# Tuning a minibinder against ZapA

Our target is the cell division protein ZapA from Lachnospiraceae, or possibly one domain of it. The site runs along a helix and into a neighbouring loop, mixing hydrophobic side chains with acidic ones.

Here is the target: MGDKNTVDVIIDGKIVRVSGTESEAYLVSVSNYLNAKITSFKKEFKNYRLLDEDLRSILLQLNICDDLFQEQAKTEKAEQEKEELEKEIYSLKHDLVKSQMKLDGALQELEKAQKKLFETEGNKGEQ

And here is our starting binder, 72 residues long: SKKARIAREVAALRVMAKALYADIRGGMRPEDRAEFHRRLKAKEEGAKKGLTTPRAVVQLMQFLLYSILLQD

A model of the two together, with the target as the first chain:
Amino acid sequence: MGDKNTVDVIIDGKIVRVSGTESEAYLVSVSNYLNAKITSFKKEFKNYRLLDEDLRSILLQLNICDDLFQEQAKTEKAEQEKEELEKEIYSLKHDLVKSQMKLDGALQELEKAQKKLFETEGNKGEQ
Amino acid sequence: SKKARIAREVAALRVMAKALYADIRGGMRPEDRAEFHRRLKAKEEGAKKGLTTPRAVVQLMQFLLYSILLQD
Repeated sequence: MGDKNTVDVIIDGKIVRVSGTESEAYLVSVSNYLNAKITSFKKEFKNYRLLDEDLRSILLQLNICDDLFQEQAKTEKAEQEKEELEKEIYSLKHDLVKSQMKLDGALQELEKAQKKLFETEGNKGEQ
Repeated sequence: SKKARIAREVAALRVMAKALYADIRGGMRPEDRAEFHRRLKAKEEGAKKGLTTPRAVVQLMQFLLYSILLQD
């Protein structure tokens, strides 16, 4: 059974009782976020008091929704960048394998040439 | 399904935008309504991708409220 935490917070000067399964600190942080938004509206918009409470609520909801959509766009961009890096890593690993195979082949040819040279010098020494 | 969900969100937000526009316009004096409509039309035409994303419609609704908030 999930325990509910209940805390009284102040939102726009009104005491609001909030509850949830999250910590009290989390619930307070939600109120701090909302109050910061409202404070910025009062500071930025001289006509904020002309809005009735319904329009003030809509303004707040729209700003939160815009923040959400902005974060979603950032997440999508990060996922796209991750996919591009994964493709680059795969391509580099493929190139590394090719380079290792070429190196192994060159070492085999060097060893073959060294062995042939040793046999040639050995044959001259028997004459 | 993702495209269909986005279309439903846009449609719902457009309904909200129409209601908000009507509410704000209804509180205006007749001479102010023409200028308000003109500004709204310019904002809609200035949108690069039009009003086809949820965020674009949300920003249009914010613009409607900002028009009230920034009046002299």

The binder's third helix lies across the target's Phe45, Leu55, Leu59, Leu62 and Phe69. Binder Arg55 forms a salt bridge with target Asp66, and binder Lys2 with target Glu76. All the structures and binding outcomes we discuss are predicted, not measured.

## 1. D23R and L70V

We alter the binder by D23R and L70V, and its predicted grip tightens. In the first helix, Asp23 only grazes the target's Leu55, whereas arginine rests against it and forms salt bridges with target Asp52 and Asp54. Position 70 touches target Phe45 either way. Charge complementarity is the likely explanation, though the mutations come together. We keep both.

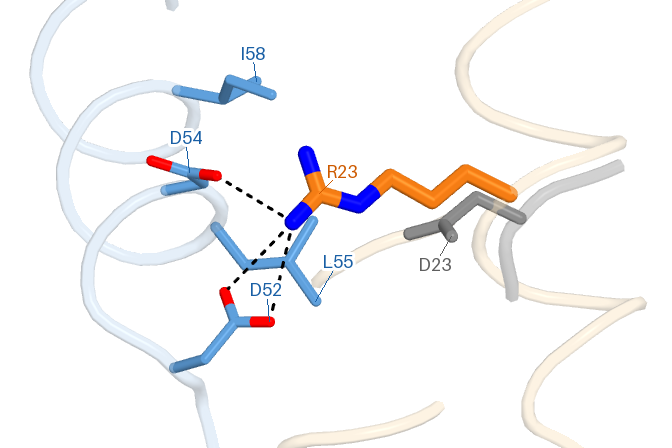
D23R beside target Asp52, Asp54 and Leu55, with the old side chain gray, the new one orange and target residues blue. Dashes in these pictures mark polar contacts in a single prediction; the text follows the consensus of the predictions, so the two can differ.

## 2. Q62Y

Swapping in Q62Y is expected to leave a far weaker binder. In the third helix, Gln62 leans on the target's Leu62. Tyrosine also reaches target Leu59 and hydrogen-bonds to target Asn63, while binder Val70 leaves target Phe45. Perhaps the ring is too bulky for the helix to sit properly. Glutamine stays.

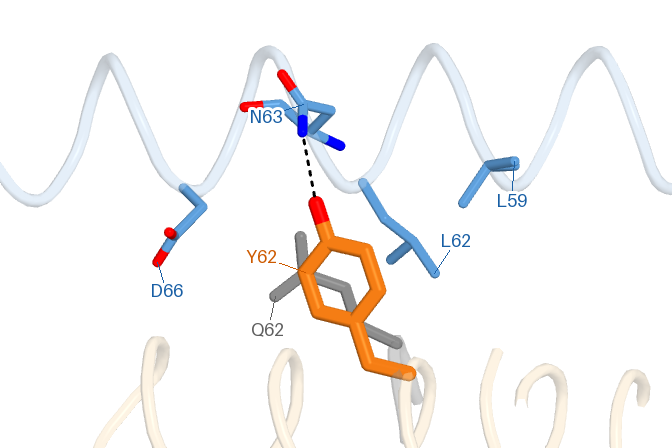
Q62Y among target Leu59, Leu62, Asn63 and Asp66.

## 3. Y66I and L69E

Carrying Y66I and L69E, the binder is severely impaired in predicted binding, and no reliable pose emerges. In the best design so far, Tyr66 touches target Phe45, and Leu69 nestles among target Phe45, Tyr48, Leu51 and Leu59. Burying a charge there is probably costly, although either mutation could contribute. We drop both.

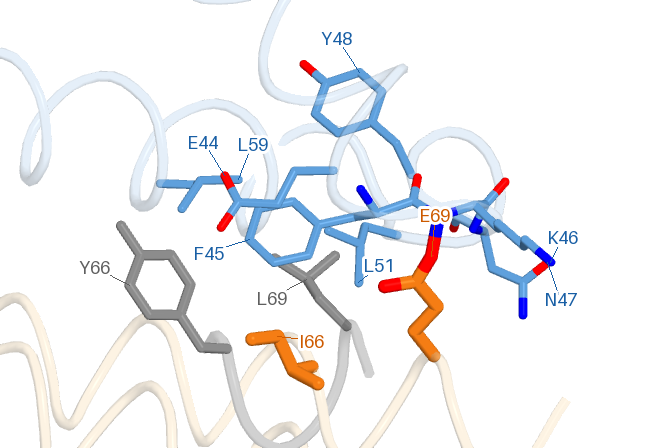
Y66I and L69E near target Phe45, Tyr48, Leu51 and Leu59.

## 4. M61R and I68A

The computed outcome of M61R and I68A is a greatly destabilized complex, so neither stays. Met61 ordinarily covers target Leu62, while Ile68 meets target Leu51 and has a backbone hydrogen bond with target Asn47. We have no trustworthy pose, but adding charge at one hydrophobic contact and trimming another plausibly spoils the packing.

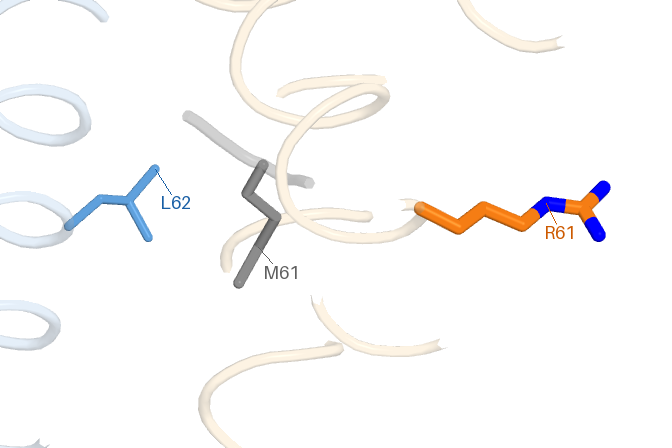
M61R beside target Leu62, with the candidate laid onto the earlier pose.

## 5. R55Q and L69Q

Following R55Q and L69Q, predicted binding falls sharply, and the binder cannot be placed with confidence. Glutamine lacks the charge that pairs Arg55 with target Asp66, and it is a polar substitute for Leu69 in the hydrophobic pocket by target Tyr48. Either loss might suffice. We discard the pair.

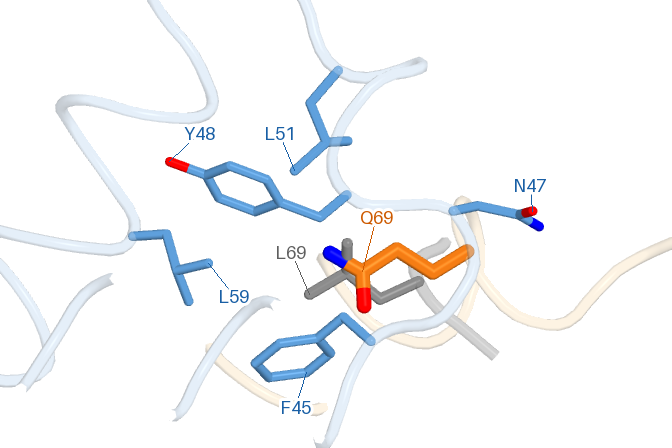
L69Q with target Phe45, Tyr48, Leu51 and Leu59.

## 6. K2H and R23W

Now the binder takes K2H and R23W, and its modelled grip loosens drastically. Lys2 pairs with target Glu76, and Arg23 with target Asp52 and Asp54. Tryptophan is uncharged and histidine mostly so, which suggests lost salt bridges, though there is no dependable pose to inspect. Both basic residues stay.

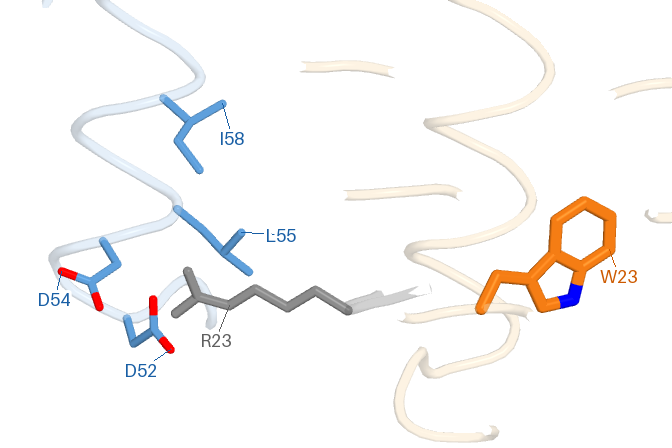
R23W near target Asp52, Asp54 and Leu55, superimposed on the earlier pose.

## 7. P54K

Swapping in P54K gives a stronger predicted binder, and we keep it. Proline and lysine both lie against target Phe69. Elsewhere, binder Ile24 picks up target Leu55 and binder Leu51 reaches target Gln72 and Ala73, while the third helix gives up some leucine contacts. Replacing a rigid proline near that helix's start may let it settle differently.

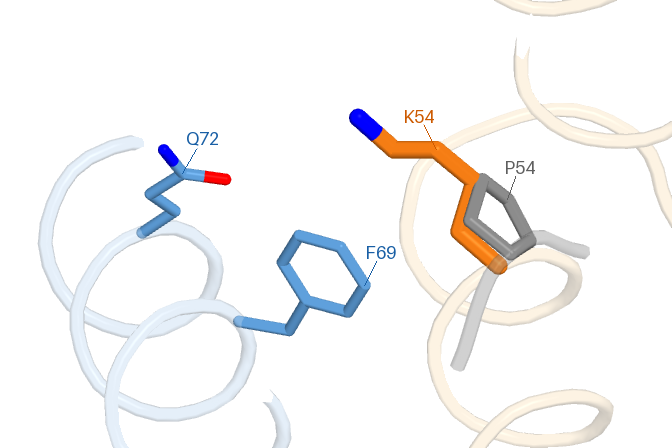
P54K beside target Phe69 and Gln72.

## 8. L51M and Y66I

Carrying L51M and Y66I, the candidate roughly matches the best design so far in predicted binding, and is not adopted. The binder's loop residue Leu51 touches target Phe69, Gln72 and Ala73; methionine makes no lasting contact. At position 66, isoleucine keeps target Phe45 but loses target Leu59. That tolerance points to L69E as the likelier problem in candidate 3.

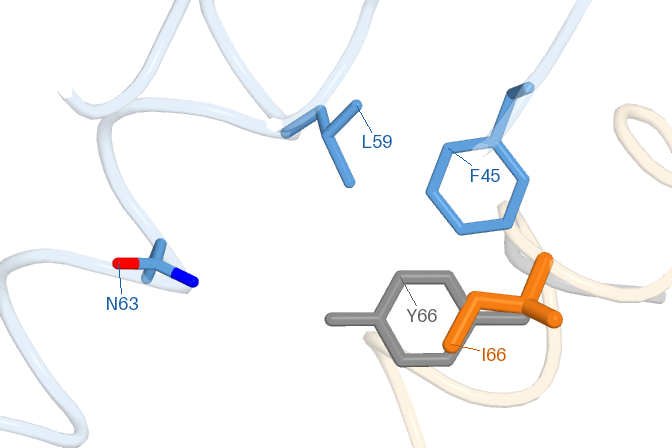
Y66I with target Phe45, Leu59 and Asn63.

## 9. G27R

The outcome of G27R is a complex of about the same computed stability. Gly27 has no steady partner, and arginine merely brushes target Leu50, Leu51 and Leu55. Those leucines offer its charge nothing to pair with, which may be why it adds little. We retain glycine.

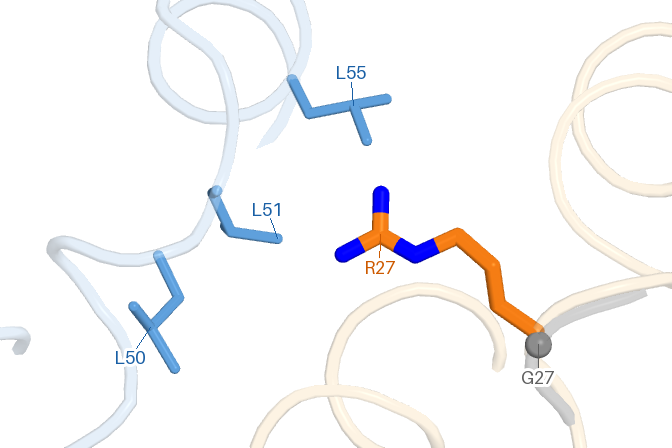
G27R near target Leu50, Leu51 and Leu55.

## 10. R55I

Following R55I, predicted binding is essentially unaltered. Isoleucine gives up the salt bridge to target Asp66 but still sits against target Phe69 and Gln70. So the bridge looks dispensable, at least when a suitable hydrophobic side chain takes over. We continue with arginine.

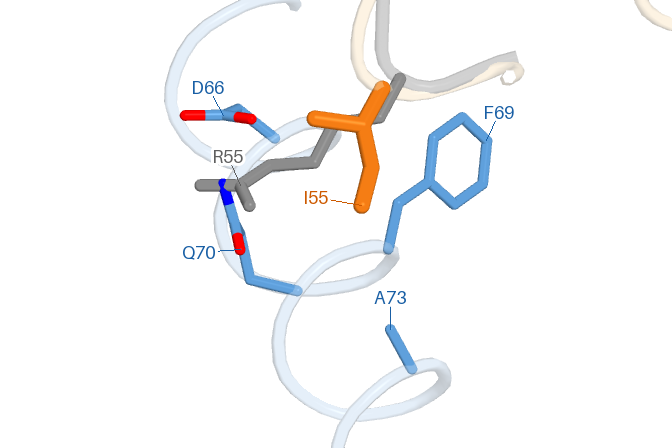
R55I beside target Asp66, Phe69 and Gln70.

## 11. L20Y and L51V

We alter the binder by L20Y and L51V, and its predicted grip loosens. Binder Leu20 skims target Leu55 and Leu62, whereas tyrosine presses on target Ile58. Valine loses the binder loop's contacts around target Phe69. Methionine loses those too without evident cost, so crowding by tyrosine is a reasonable, unproven suspicion. Neither mutation stays.

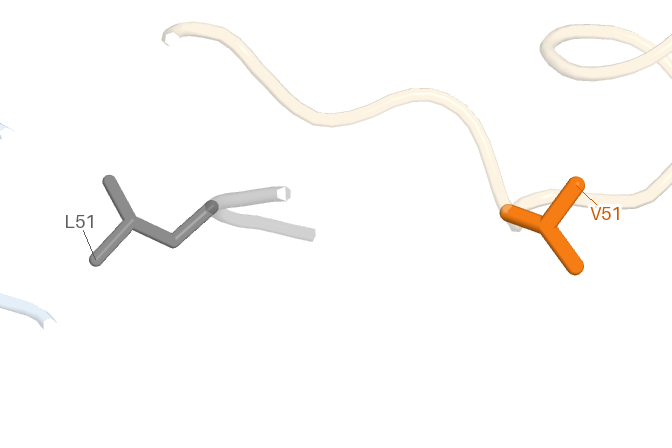
L51V, with the old binder laid onto the new pose and no target residue close enough to draw.

## 12. L51N and R55F

Swapping in L51N and R55F leaves a much weaker binder in the prediction, and we set it aside. The original residues both touch target Phe69, and Arg55 also pairs with target Asp66. A polar loop residue and a rigid ring may disrupt this patch, but without a credible pose we cannot tell how.

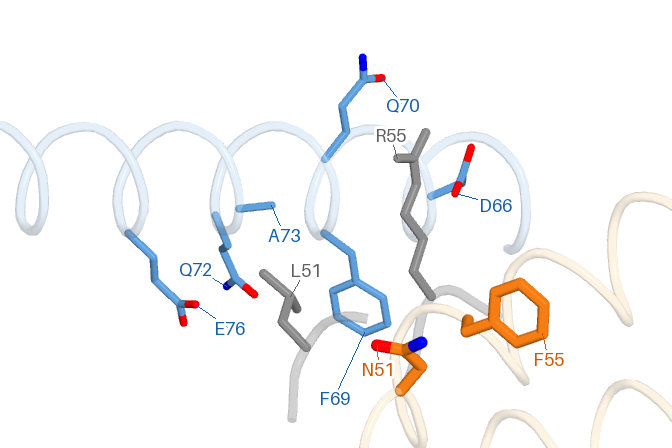
L51N and R55F near target Asp66, Phe69 and Gln72, overlaid on the earlier pose.

## 13. L65M

With L65M, the binder is about unchanged in expected affinity. Leucine contacts target Ile58 and Leu59; methionine contacts target Leu55 and Leu59. This hydrophobic stretch seems to accept either of these similarly sized side chains. Leucine remains.

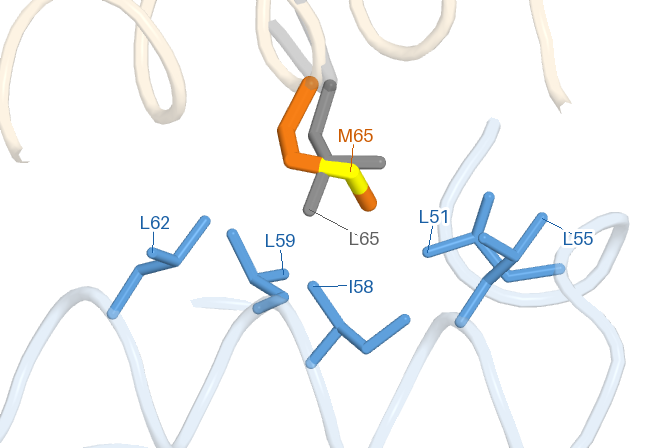
L65M among target Leu55, Ile58 and Leu59.

## 14. Q62L and V70L

Together, Q62L and V70L stabilize the modelled complex, and both go forward. The new leucine at binder position 62 keeps glutamine's contact with target Leu62 and adds packing against target Asp66. Position 70 returns to its starting leucine, still on target Phe45. A compact hydrophobic residue plausibly suits the middle of the interface, but we cannot divide the credit.

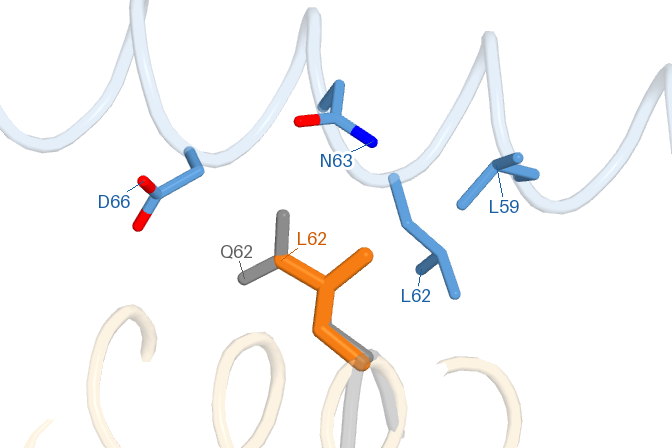
Q62L with target Leu59, Leu62, Asn63 and Asp66.

## 15. L69V

Following L69V, computed binding hardly moves. Valine no longer reaches target Leu59, but holds target Phe45, Tyr48 and Leu51, along with a backbone hydrogen bond to target Asn47. The pocket apparently tolerates a smaller side chain that is still hydrophobic. We stay with leucine.

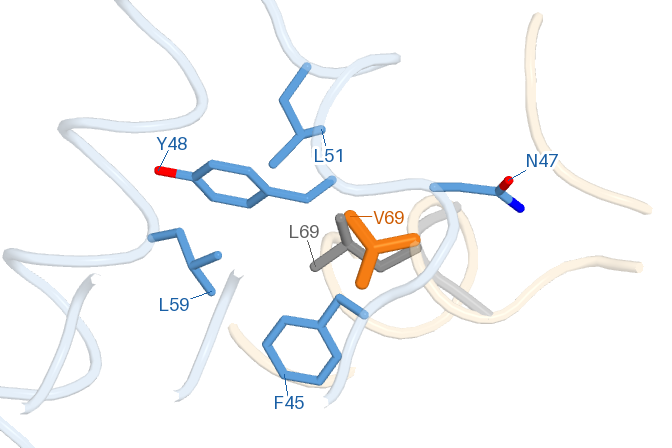
L69V beside target Phe45, Asn47, Tyr48 and Leu51.

## 16. R55D

The binder is altered by R55D alone, and its predicted grip becomes far looser, with no convincing pose. Aspartate would put a negative charge where arginine pairs with target Asp66, and offer little surface to target Phe69. Since isoleucine is tolerated, repulsion or poorer packing explains this better than the missing bridge does. Arginine stays.

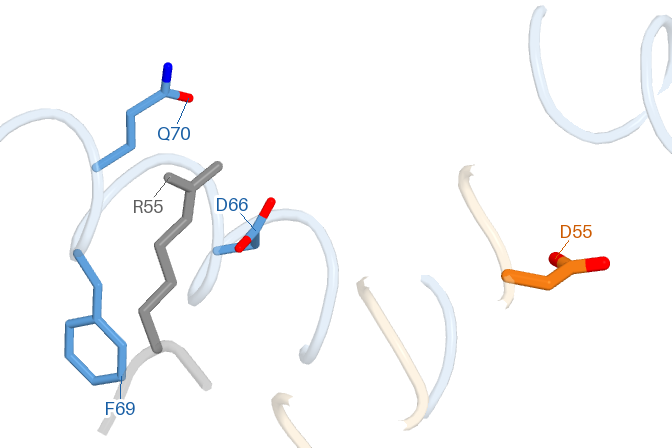
R55D near target Asp66, Phe69 and Gln70, placed on the earlier pose.

## 17. L65W and I68Q

Swapping in L65W and I68Q is predicted to weaken binding greatly. Tryptophan spreads beyond leucine's partners, target Ile58 and Leu59, onto target Leu51, Leu55 and Leu62. Meanwhile, position 68 loses its backbone hydrogen bond to target Asn47, and binder Leu69 leaves target Tyr48 and Leu59. The large ring may be levering its neighbours away. We keep neither mutation.

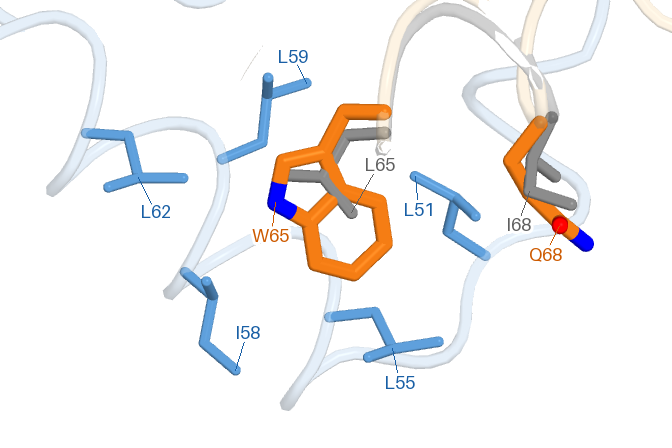
L65W and I68Q with target Leu51, Leu55, Ile58, Leu59 and Leu62.

## 18. L64P and Y66R

Carrying L64P and Y66R, the candidate is about level with the best design so far in modelled binding. Position 64 has no persistent target contact either way, and arginine lies on target Phe45 as tyrosine does. Proline usually strains a helix, and the contacts do not explain its tolerance here. Neither goes forward.

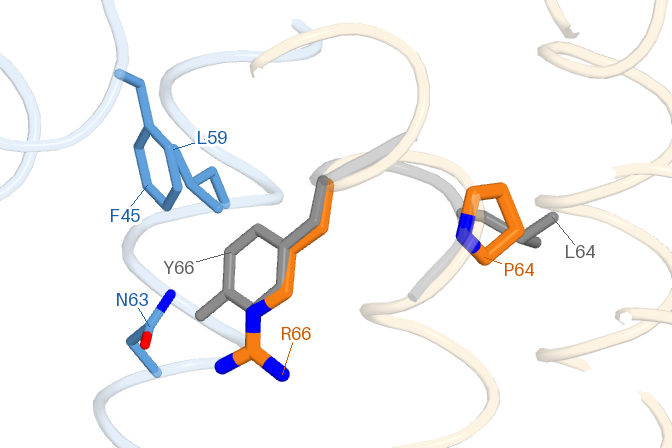
L64P and Y66R with target Phe45, Leu59 and Asn63.

## 19. L62K and D72L

The predicted outcome of L62K and D72L is a much less stable complex. Lysine gains a salt bridge to target Asp66 and a hydrogen bond to target Asn63, but both it and binder Val58 lose target Leu62. At the binder's tip, position 72 loses a glancing contact with target Lys46. The polar gains may not repay the lost packing. We drop both.

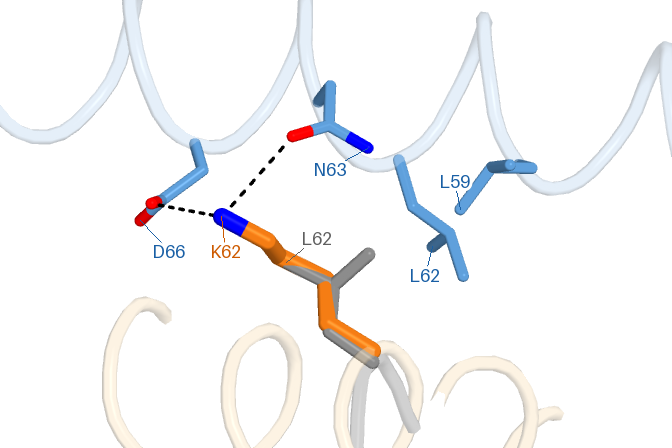
L62K among target Leu59, Leu62, Asn63 and Asp66.

## What this target wants

The best design overall is candidate 14: SKKARIAREVAALRVMAKALYARIRGGMRPEDRAEFHRRLKAKEEGAKKGLTTKRAVVQLMLFLLYSILLQD

It differs from the start by D23R, P54K and Q62L, and its predicted binding is far better, with a confidently modelled interface.

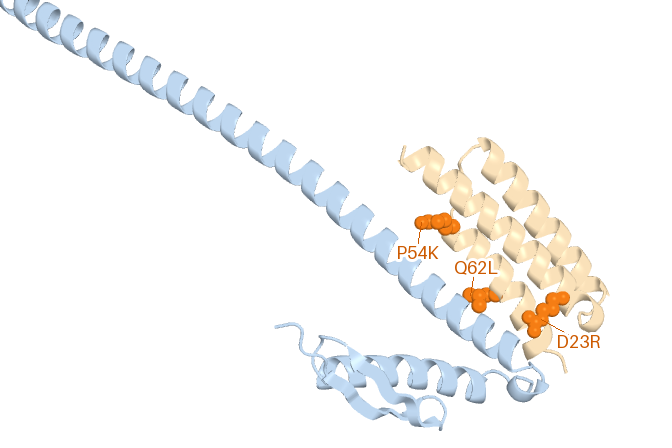
The final complex, with the target pale blue, the binder pale orange and side chains that differ from the start as orange spheres.

The predictions favor a hydrophobic face on the binder's third helix, where Val58, Met61, Leu62, Leu65 and Leu69 follow the target from Phe69 to Phe45. Moderate size appears to suit it: leucine at 62, leucine or methionine at 65, and leucine or valine at 69. Binder position 66 is more forgiving.

Around that face, they favor binder Arg23 opposite target Asp52 and Asp54, lysine over proline at binder position 54, and arginine or isoleucine at 55, with binder Lys2 still paired to target Glu76.

They disfavor aspartate at binder position 55 and tyrosine at 62. Paired mutations also suggest, less certainly, avoiding tryptophan at 65, positive charge at 61 or 62, and polar residues at 69. Throughout, a side chain's fit seems to count for more than how much of the target it touches.